A tryptophan at the end of a helix marked the binding site on the target, a DUF4248 domain-containing protein from an uncultured Bacteroides species. The binder was a nanobody of 121 residues. All structures and binding outcomes described here were computed, and none was measured.

Target sequence: MIQEKETKKYPYMGCYLFTKVAAMYFSTYTRADVCKRCFIEKIEEDKELYEKLKATEFTVTNKYVTPKQMSLIIEYWGIPYGI

Starting nanobody: QVQLVESGGRLVQTGGSLRLSCAASGDTSGLIAEGWFRQAPGKEREFVAAIGKRIGNPYYADSVAGRFTISRDNAKNTVALQMNSLKPEDTAIYYCAARFRLPPGTYVIYWGQGTQVTVSS

This is the structural model for those sequences.
């Protein structure tokens, strides 16, 4: 059975507040501090992604996520509110 | 290549429940996320629910939130959609979809053939 597929490139992403990225990925929580904590924990648990992020000067204390960092996160975790 | 096979679609009454399943086979390395879309007659395909493989957080369309639950069995490479409190508006062909990472900076989405869900009043 031949299945339909679509090949696409990830879109260009601007800078995001660290807390905004956390809220997008962990939207089942209502408190921003909980979203941020979960985001940090999941990044630190994802060793492959975390090593690539650290090579871009990423730290979990940064206020912003750069376009390159956001592209890496999307590459590994997908786009929130979709697949 | 990857193949997605849906199952579980059938006729149910309003207020009823139904569980859809989607099995992925083939080379599943690079899998990022799986989800469900649906298409009713005369309408565009719409997002229903998704779940990411690496972080496991679910996402739902507003129209199904609170009634549908998506879950993933990583050992079996299956994803399920538990549909409760079904309404005639949920009648559609339900498609499983999966996003895979392709280096560098690209992705592919595979689609199943669909399973019919019909909710009678």
């Amino acid at each position: 059975m031949i299945q339909e597929k679509e090949t696409k490139k990830y879109p260009y992403m601007g800078c995001y507040l660290f807390t905004k990225v956390a809220a997008m990925y962990f939207s089942t929580y209502t408190r921003a501090d909980v979203c941020k904590r979960c985001f940090i924990e999941k990044i630190e648990e994802d060793k492959e992604l975390y090593e690539k992020l650290k090579a871009t000067e990423f730290t979990v204390t940064n206020k912003y996520v750069t376009p390159k960092q956001m592209s890496l996160i999307i590459e590994y975790w997908g786009i929130p509110y979709g697949i | 290549q990857v193949q997605l096979v849906e199952s579980g679609g059938r006729l149910v009454q309003t207020g009823g429940s139904l569980r859809l399943s989607c099995a992925a086979s083939g080379d599943t390395s690079g899998l990022i996320a799986e989800g469900w879309f649906r298409q009713a007659p005369g309408k565009e395909r719409e997002f229903v629910a998704a779940i990411g493989k690496r972080i496991g957080n679910p996402y739902y369309a507003d129209s199904v939130a609170g009634r549908f639950t998506i879950s993933r069995d990583n050992a079996k490479n299956t994803v399920a959609l538990q549909m409760n409190s079904l309404k005639p508006e949920d009648t559609a062909i339900y498609y499983c979809a999966a996003r895979f990472r392709l280096p560098p900076g690209t992705y592919v989405i595979y689609w199943g053939q669909g399973t019919q869900v019909t909710v009678s009043s």

Numbering runs sequentially along each chain, without an antibody scheme. Initially, the nanobody's CDR1 and CDR2 met the target's Trp77, while CDR3 ran along the target's N-terminal strand and reached its C-terminal tail. Every mutation was made in the nanobody and compared with the working design, the best so far.

The first design, with valine in place of Tyr59 (CDR2) and isoleucine in place of Arg99 (CDR3), scored far below the start. Tyr59 had rested against the target's Pro80 and Tyr81, while Arg99 had touched Ile79 and hydrogen-bonded to the Ile83 backbone. No reliable binding arrangement emerged, and the two mutations could not be judged separately.

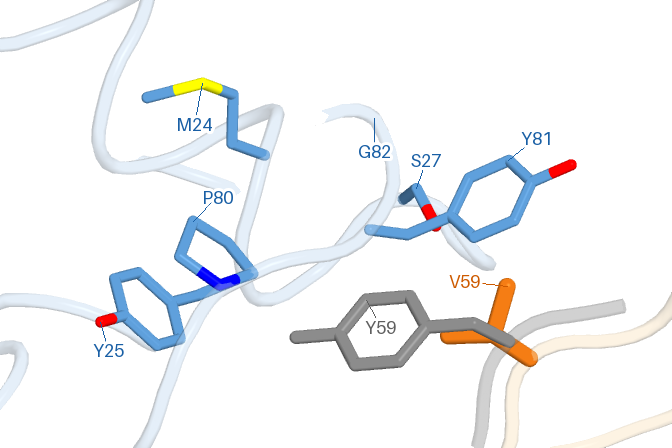
Valine in place of Tyr59 near the target's Pro80 and Tyr81, with the old side chain gray, the new one orange and target residues blue. Each close-up shows one of several predicted models, with close polar atoms joined by dashes; only those that persist from model to model count as bonds in the text.

Isoleucine in place of Asn57, in CDR2, left predicted binding essentially unchanged and was not kept. A hydrogen bond to the backbone of the target's Tyr25 disappeared, but contact with Phe26 remained, suggesting that nonpolar contact could suffice here.

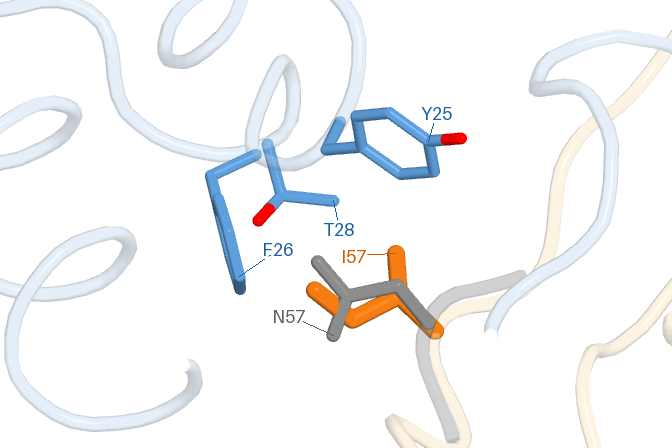
Isoleucine in place of Asn57, beside the target's Tyr25, Phe26 and Thr28.

Valine in place of Tyr107, in CDR3, also scored level with the start, which was retained. Tyrosine had lain along the target's Lys8, Lys9 and Tyr10, pairing backbones with Lys8, whereas valine only grazed Glu6. The contacts did not explain why this loss cost so little.

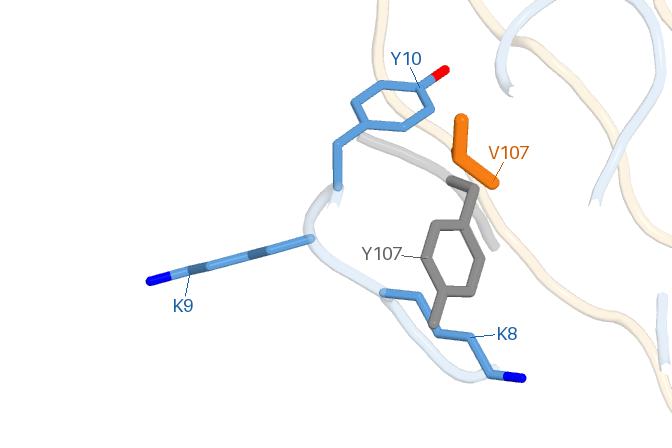
Valine in place of Tyr107, with the target's Lys8, Lys9 and Tyr10.

Lysine in place of Ile32, in CDR1, was predicted to strengthen binding and gave a new working design. Isoleucine had leaned on the target's Trp77; lysine hydrogen-bonded to the Glu75 backbone and touched Gly78. Carbonyls exposed at a helix end suit a positive side chain, which may explain the gain, although the nanobody also shifted and shed some other contacts.

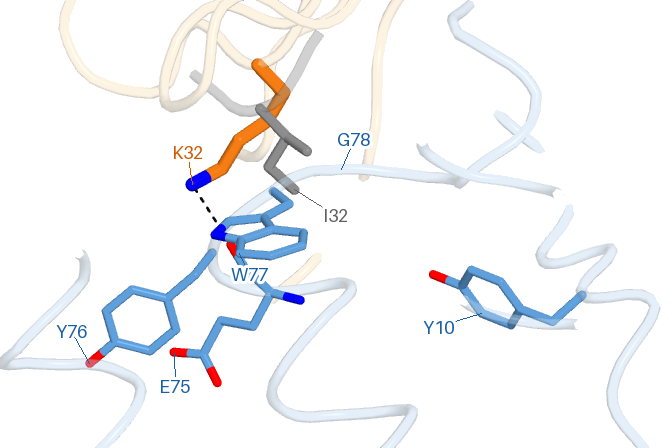
Lysine in place of Ile32, near the target's Glu75, Trp77 and Gly78.

With aspartate in place of Glu34, also in CDR1, the design scored far below the working design. Glutamate had only brushed the target's Ile83, and aspartate only brushed Tyr81. However, the nanobody moved and its Lys32 lost the bond to the target's Glu75, so the shorter side chain probably acted indirectly, despite new contacts with Tyr81 elsewhere.

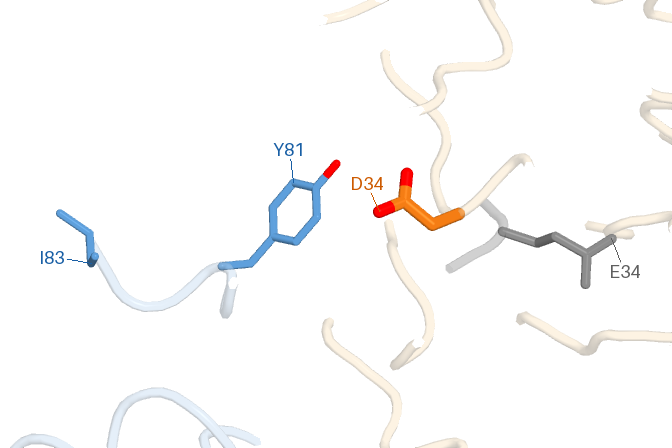
Aspartate in place of Glu34, with the target's Tyr81 and Ile83.

Threonine in place of Ala33 (CDR1), combined with valine in place of Tyr107, was predicted to weaken binding. Position 33 stayed in marginal contact with the target's tail. Tyr107, which in the working design paired backbones with the target's Glu6, gave way to a valine that paired with Lys8 and touched Tyr10. Neither this changed pairing nor either mutation could be singled out as the cause.

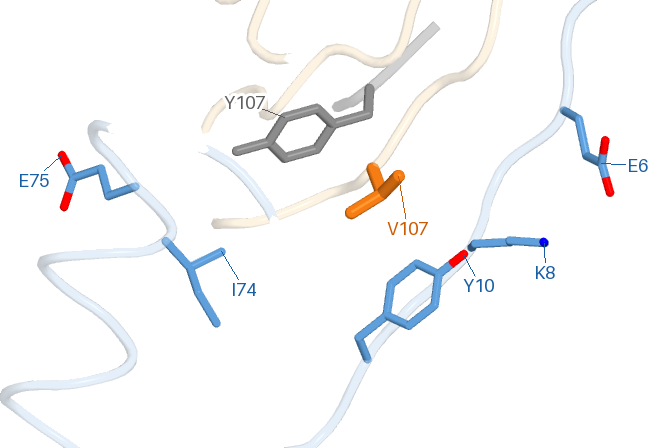
Valine in place of Tyr107, near the target's Glu6, Lys8 and Tyr10.

Asparagine in place of Arg101 and glutamate in place of Thr106, both in CDR3, together scored above the working design and were carried forward. Arginine had scarcely reached the target's Glu75, whereas asparagine hydrogen-bonded to Tyr10 and the Ile74 backbone. Position 106 moved from the target's Lys5 to Thr7 and Lys9, where a negative charge plausibly suited the lysine-rich strand. Either mutation could have contributed.

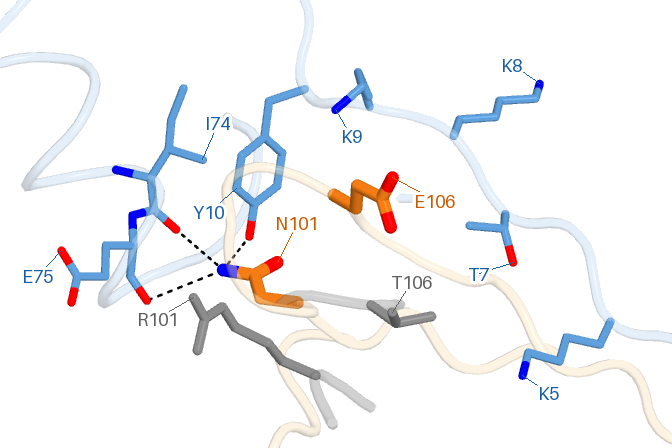
Asparagine in place of Arg101 and glutamate in place of Thr106, with the target's Thr7, Lys9, Tyr10 and Ile74.

Phenylalanine in place of Val108, in CDR3, made no clear difference to predicted binding and was set aside. Both side chains lay against the target's Lys5, and the larger ring found no further partner.

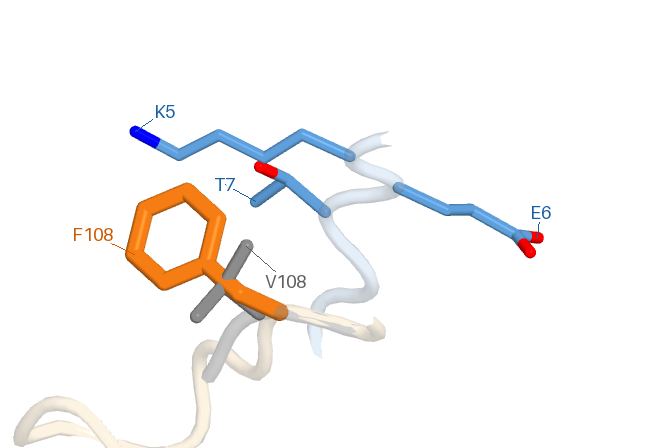
Phenylalanine in place of Val108, alongside the target's Lys5, Glu6 and Thr7.

Histidine in place of Ile55, in CDR2, was predicted to weaken binding sharply. Isoleucine had nestled among the target's Phe26, Lys42 and Trp77. Histidine kept Trp77 and reached Tyr25 but lost the other partners, suggesting that a flat, polar ring fitted this largely nonpolar patch poorly. Hydrogen bonds gained elsewhere did not compensate.

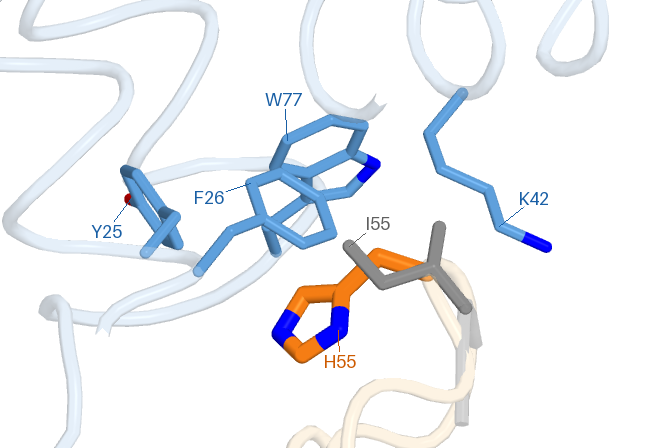
Histidine in place of Ile55, among the target's Tyr25, Phe26, Lys42 and Trp77.

A design with glutamine in place of Arg99 and arginine in place of Asn101 scored on a par with the working design, which stood. Glutamine hydrogen-bonded to the backbone of the target's Ile79 instead of Ile83. Arginine gave up the asparagine's hydrogen bonds and settled against Glu75. A new salt bridge from the nanobody's Arg45 to the target's Glu4 may have offset that loss.

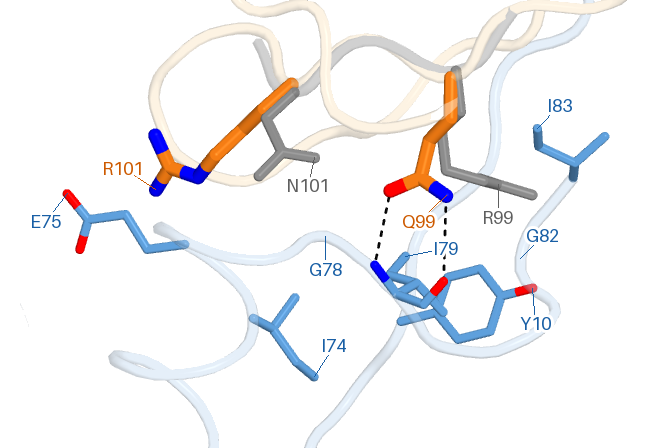
Glutamine in place of Arg99 and arginine in place of Asn101, with the target's Glu75, Ile79 and Ile83.

Glutamine in place of Ile55 scored far below the working design. It held on to the target's Trp77 but lost Phe26 and Lys42. As with histidine, a polar side chain appeared unable to reproduce the hydrophobic fit of isoleucine.

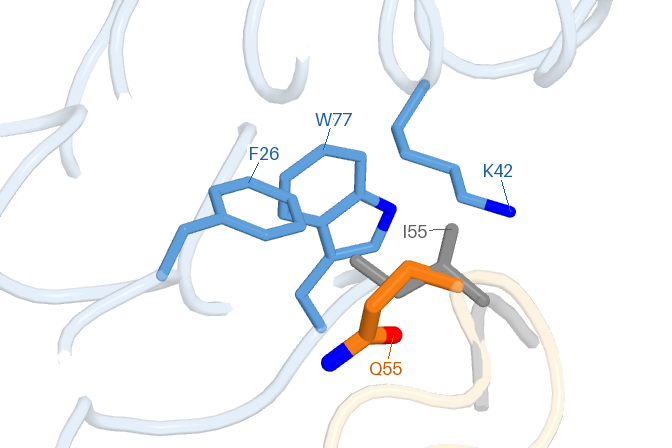
Glutamine in place of Ile55, facing the target's Phe26, Lys42 and Trp77.

Isoleucine in place of Lys32, together with phenylalanine in place of Tyr110 (CDR3), was predicted to weaken binding greatly. Position 110 still touched the target's Lys5, but isoleucine lost the bond to Glu75 and only skimmed the helix end, while CDR2 lost contacts with the target's Phe26, Tyr81 and Gly82. The earlier gain from lysine made its removal the likelier cause, though this design did not isolate it.

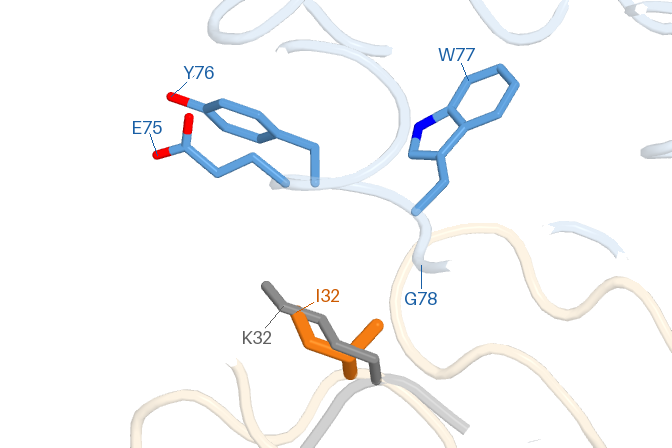
Isoleucine in place of Lys32, near the target's Glu75, Tyr76, Trp77 and Gly78.

Lysine in place of Arg99, with arginine in place of Asn101, scored far below the working design. Lysine touched the target's Ile83 without bonding to the backbone, and arginine hardly met Glu75. This design differed from the one carrying Gln99 and Arg101 only at position 99, so lysine was the poorer choice there. Positive charge alone was evidently insufficient, and hydrogen-bonding geometry may have mattered more.

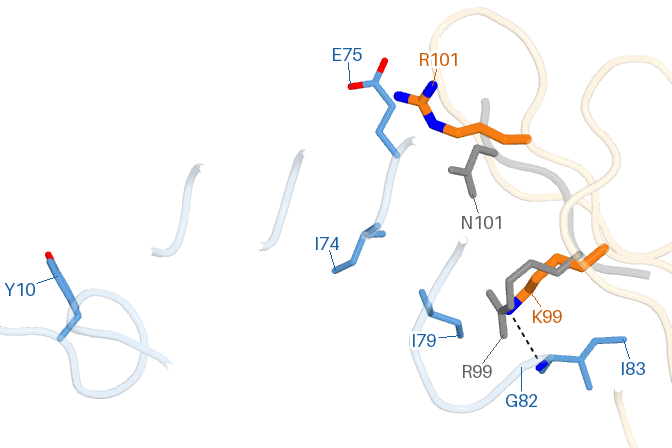
Lysine in place of Arg99 and arginine in place of Asn101, with the target's Glu75, Ile79 and Ile83.

Arginine in place of Ile55 was predicted to weaken binding severely. The complex could not be modelled with confidence, leaving no contacts to compare. A long, charged side chain would be expected to fit poorly beside the target's Phe26, Trp77 and similarly charged Lys42.

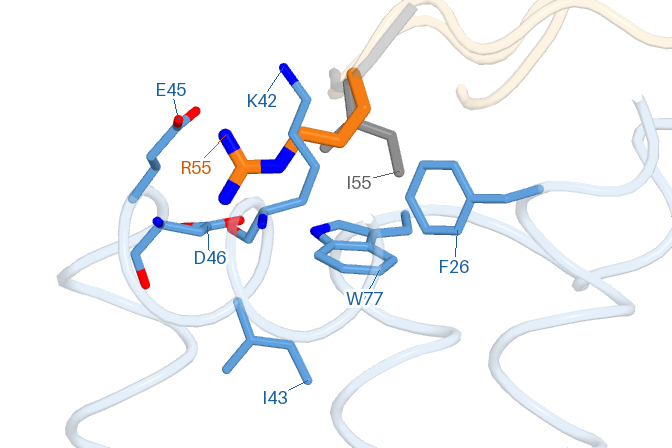
Arginine in place of Ile55, overlaid on the earlier design's pose near the target's Phe26, Lys42 and Trp77.

Histidine in place of Tyr107 scored about the same as the working design and was not adopted. Side-chain contact with the target's Lys9 and Tyr10 was lost, while the backbone bond to Lys8 persisted. Like the single valine mutation, this suggested that tyrosine was dispensable here.

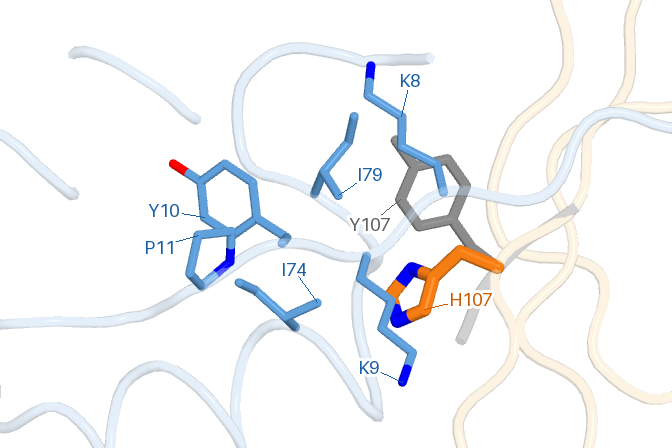
Histidine in place of Tyr107, beside the target's Lys8, Lys9 and Tyr10.

Threonine in place of Ala33, this time alone, was predicted to strengthen binding and entered the working design. Alanine had just reached the target's Gly82; threonine lightly touched Trp77, Ile79 and Tyr81. It may have filled space better, but such faint contacts did not establish a reason. Its earlier, poorer result had come alongside Val107 and before the mutations at 101 and 106.

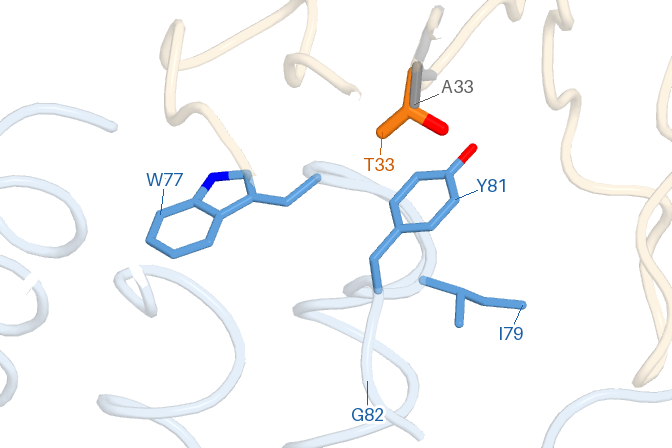
Threonine in place of Ala33, with the target's Trp77, Ile79, Tyr81 and Gly82.

Arginine in place of Gly52 (CDR2) and tryptophan in place of Gly105 (CDR3) scored far below the working design. Gly52 had made no lasting contact, whereas arginine met the target's Tyr25 and Pro80 and bonded to the Ile79 and Pro80 backbones. The nanobody's Tyr59 lost its contacts with Tyr25 and Pro80, while position 105 kept its backbone bond to the target's Tyr10. Crowding of Tyr59 or strain from replacing either glycine could have been responsible.

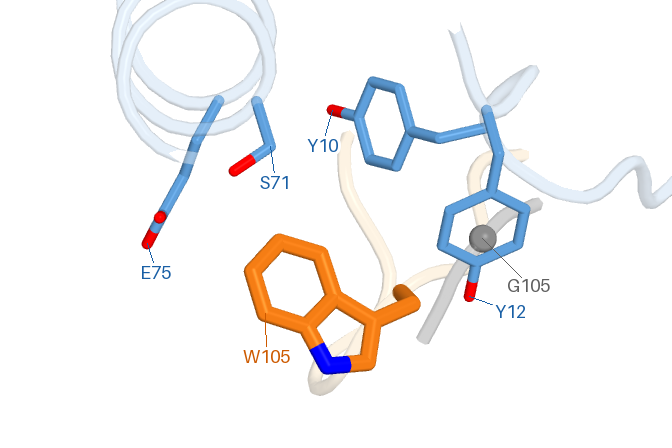
Tryptophan in place of Gly105, near the target's Tyr10, Tyr12, Ser71 and Glu75.

The best design overall carried Lys32, Thr33, Asn101 and Glu106. It scored far above the start, and its interface was predicted with confidence.

Final nanobody: QVQLVESGGRLVQTGGSLRLSCAASGDTSGLKTEGWFRQAPGKEREFVAAIGKRIGNPYYADSVAGRFTISRDNAKNTVALQMNSLKPEDTAIYYCAARFNLPPGEYVIYWGQGTQVTVSS

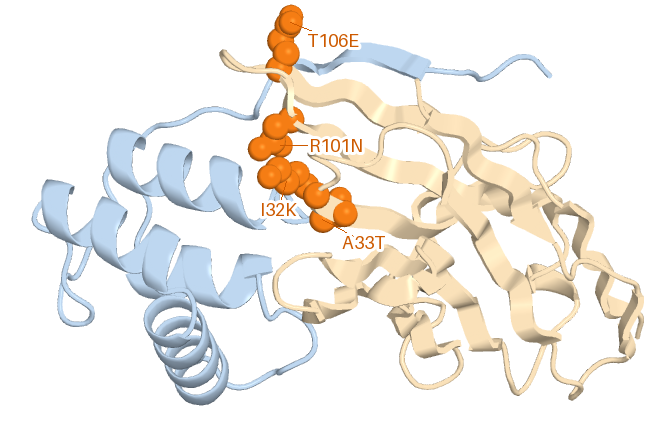
The final complex, with the target pale blue, the nanobody pale orange and side chains differing from the start as orange spheres.

Overall, the predictions favored a nanobody with hydrophobic isoleucine at 55, against the target's Phe26, Lys42 and Trp77, and lysine at 32, bonding to the Glu75 backbone. They favored threonine at 33 in the final context, and Asn101 and Glu106 as a pair, facing the target's Ile74 and Lys9 respectively. Backbone bonds from nanobody positions 105, 107, 109 and 111 held the target's N-terminal strand, while Phe37, Phe47, Tyr59 and Arg99 gathered around the target's Tyr81. Nanobody positions 57, 107 and 108 tolerated the single mutations tried. The predictions argued against polar or charged residues at 55, aspartate at 34, lysine at 99 (tested with Arg101), paired aliphatic replacements at 59 and 99, and bulky residues replacing both Gly52 and Gly105.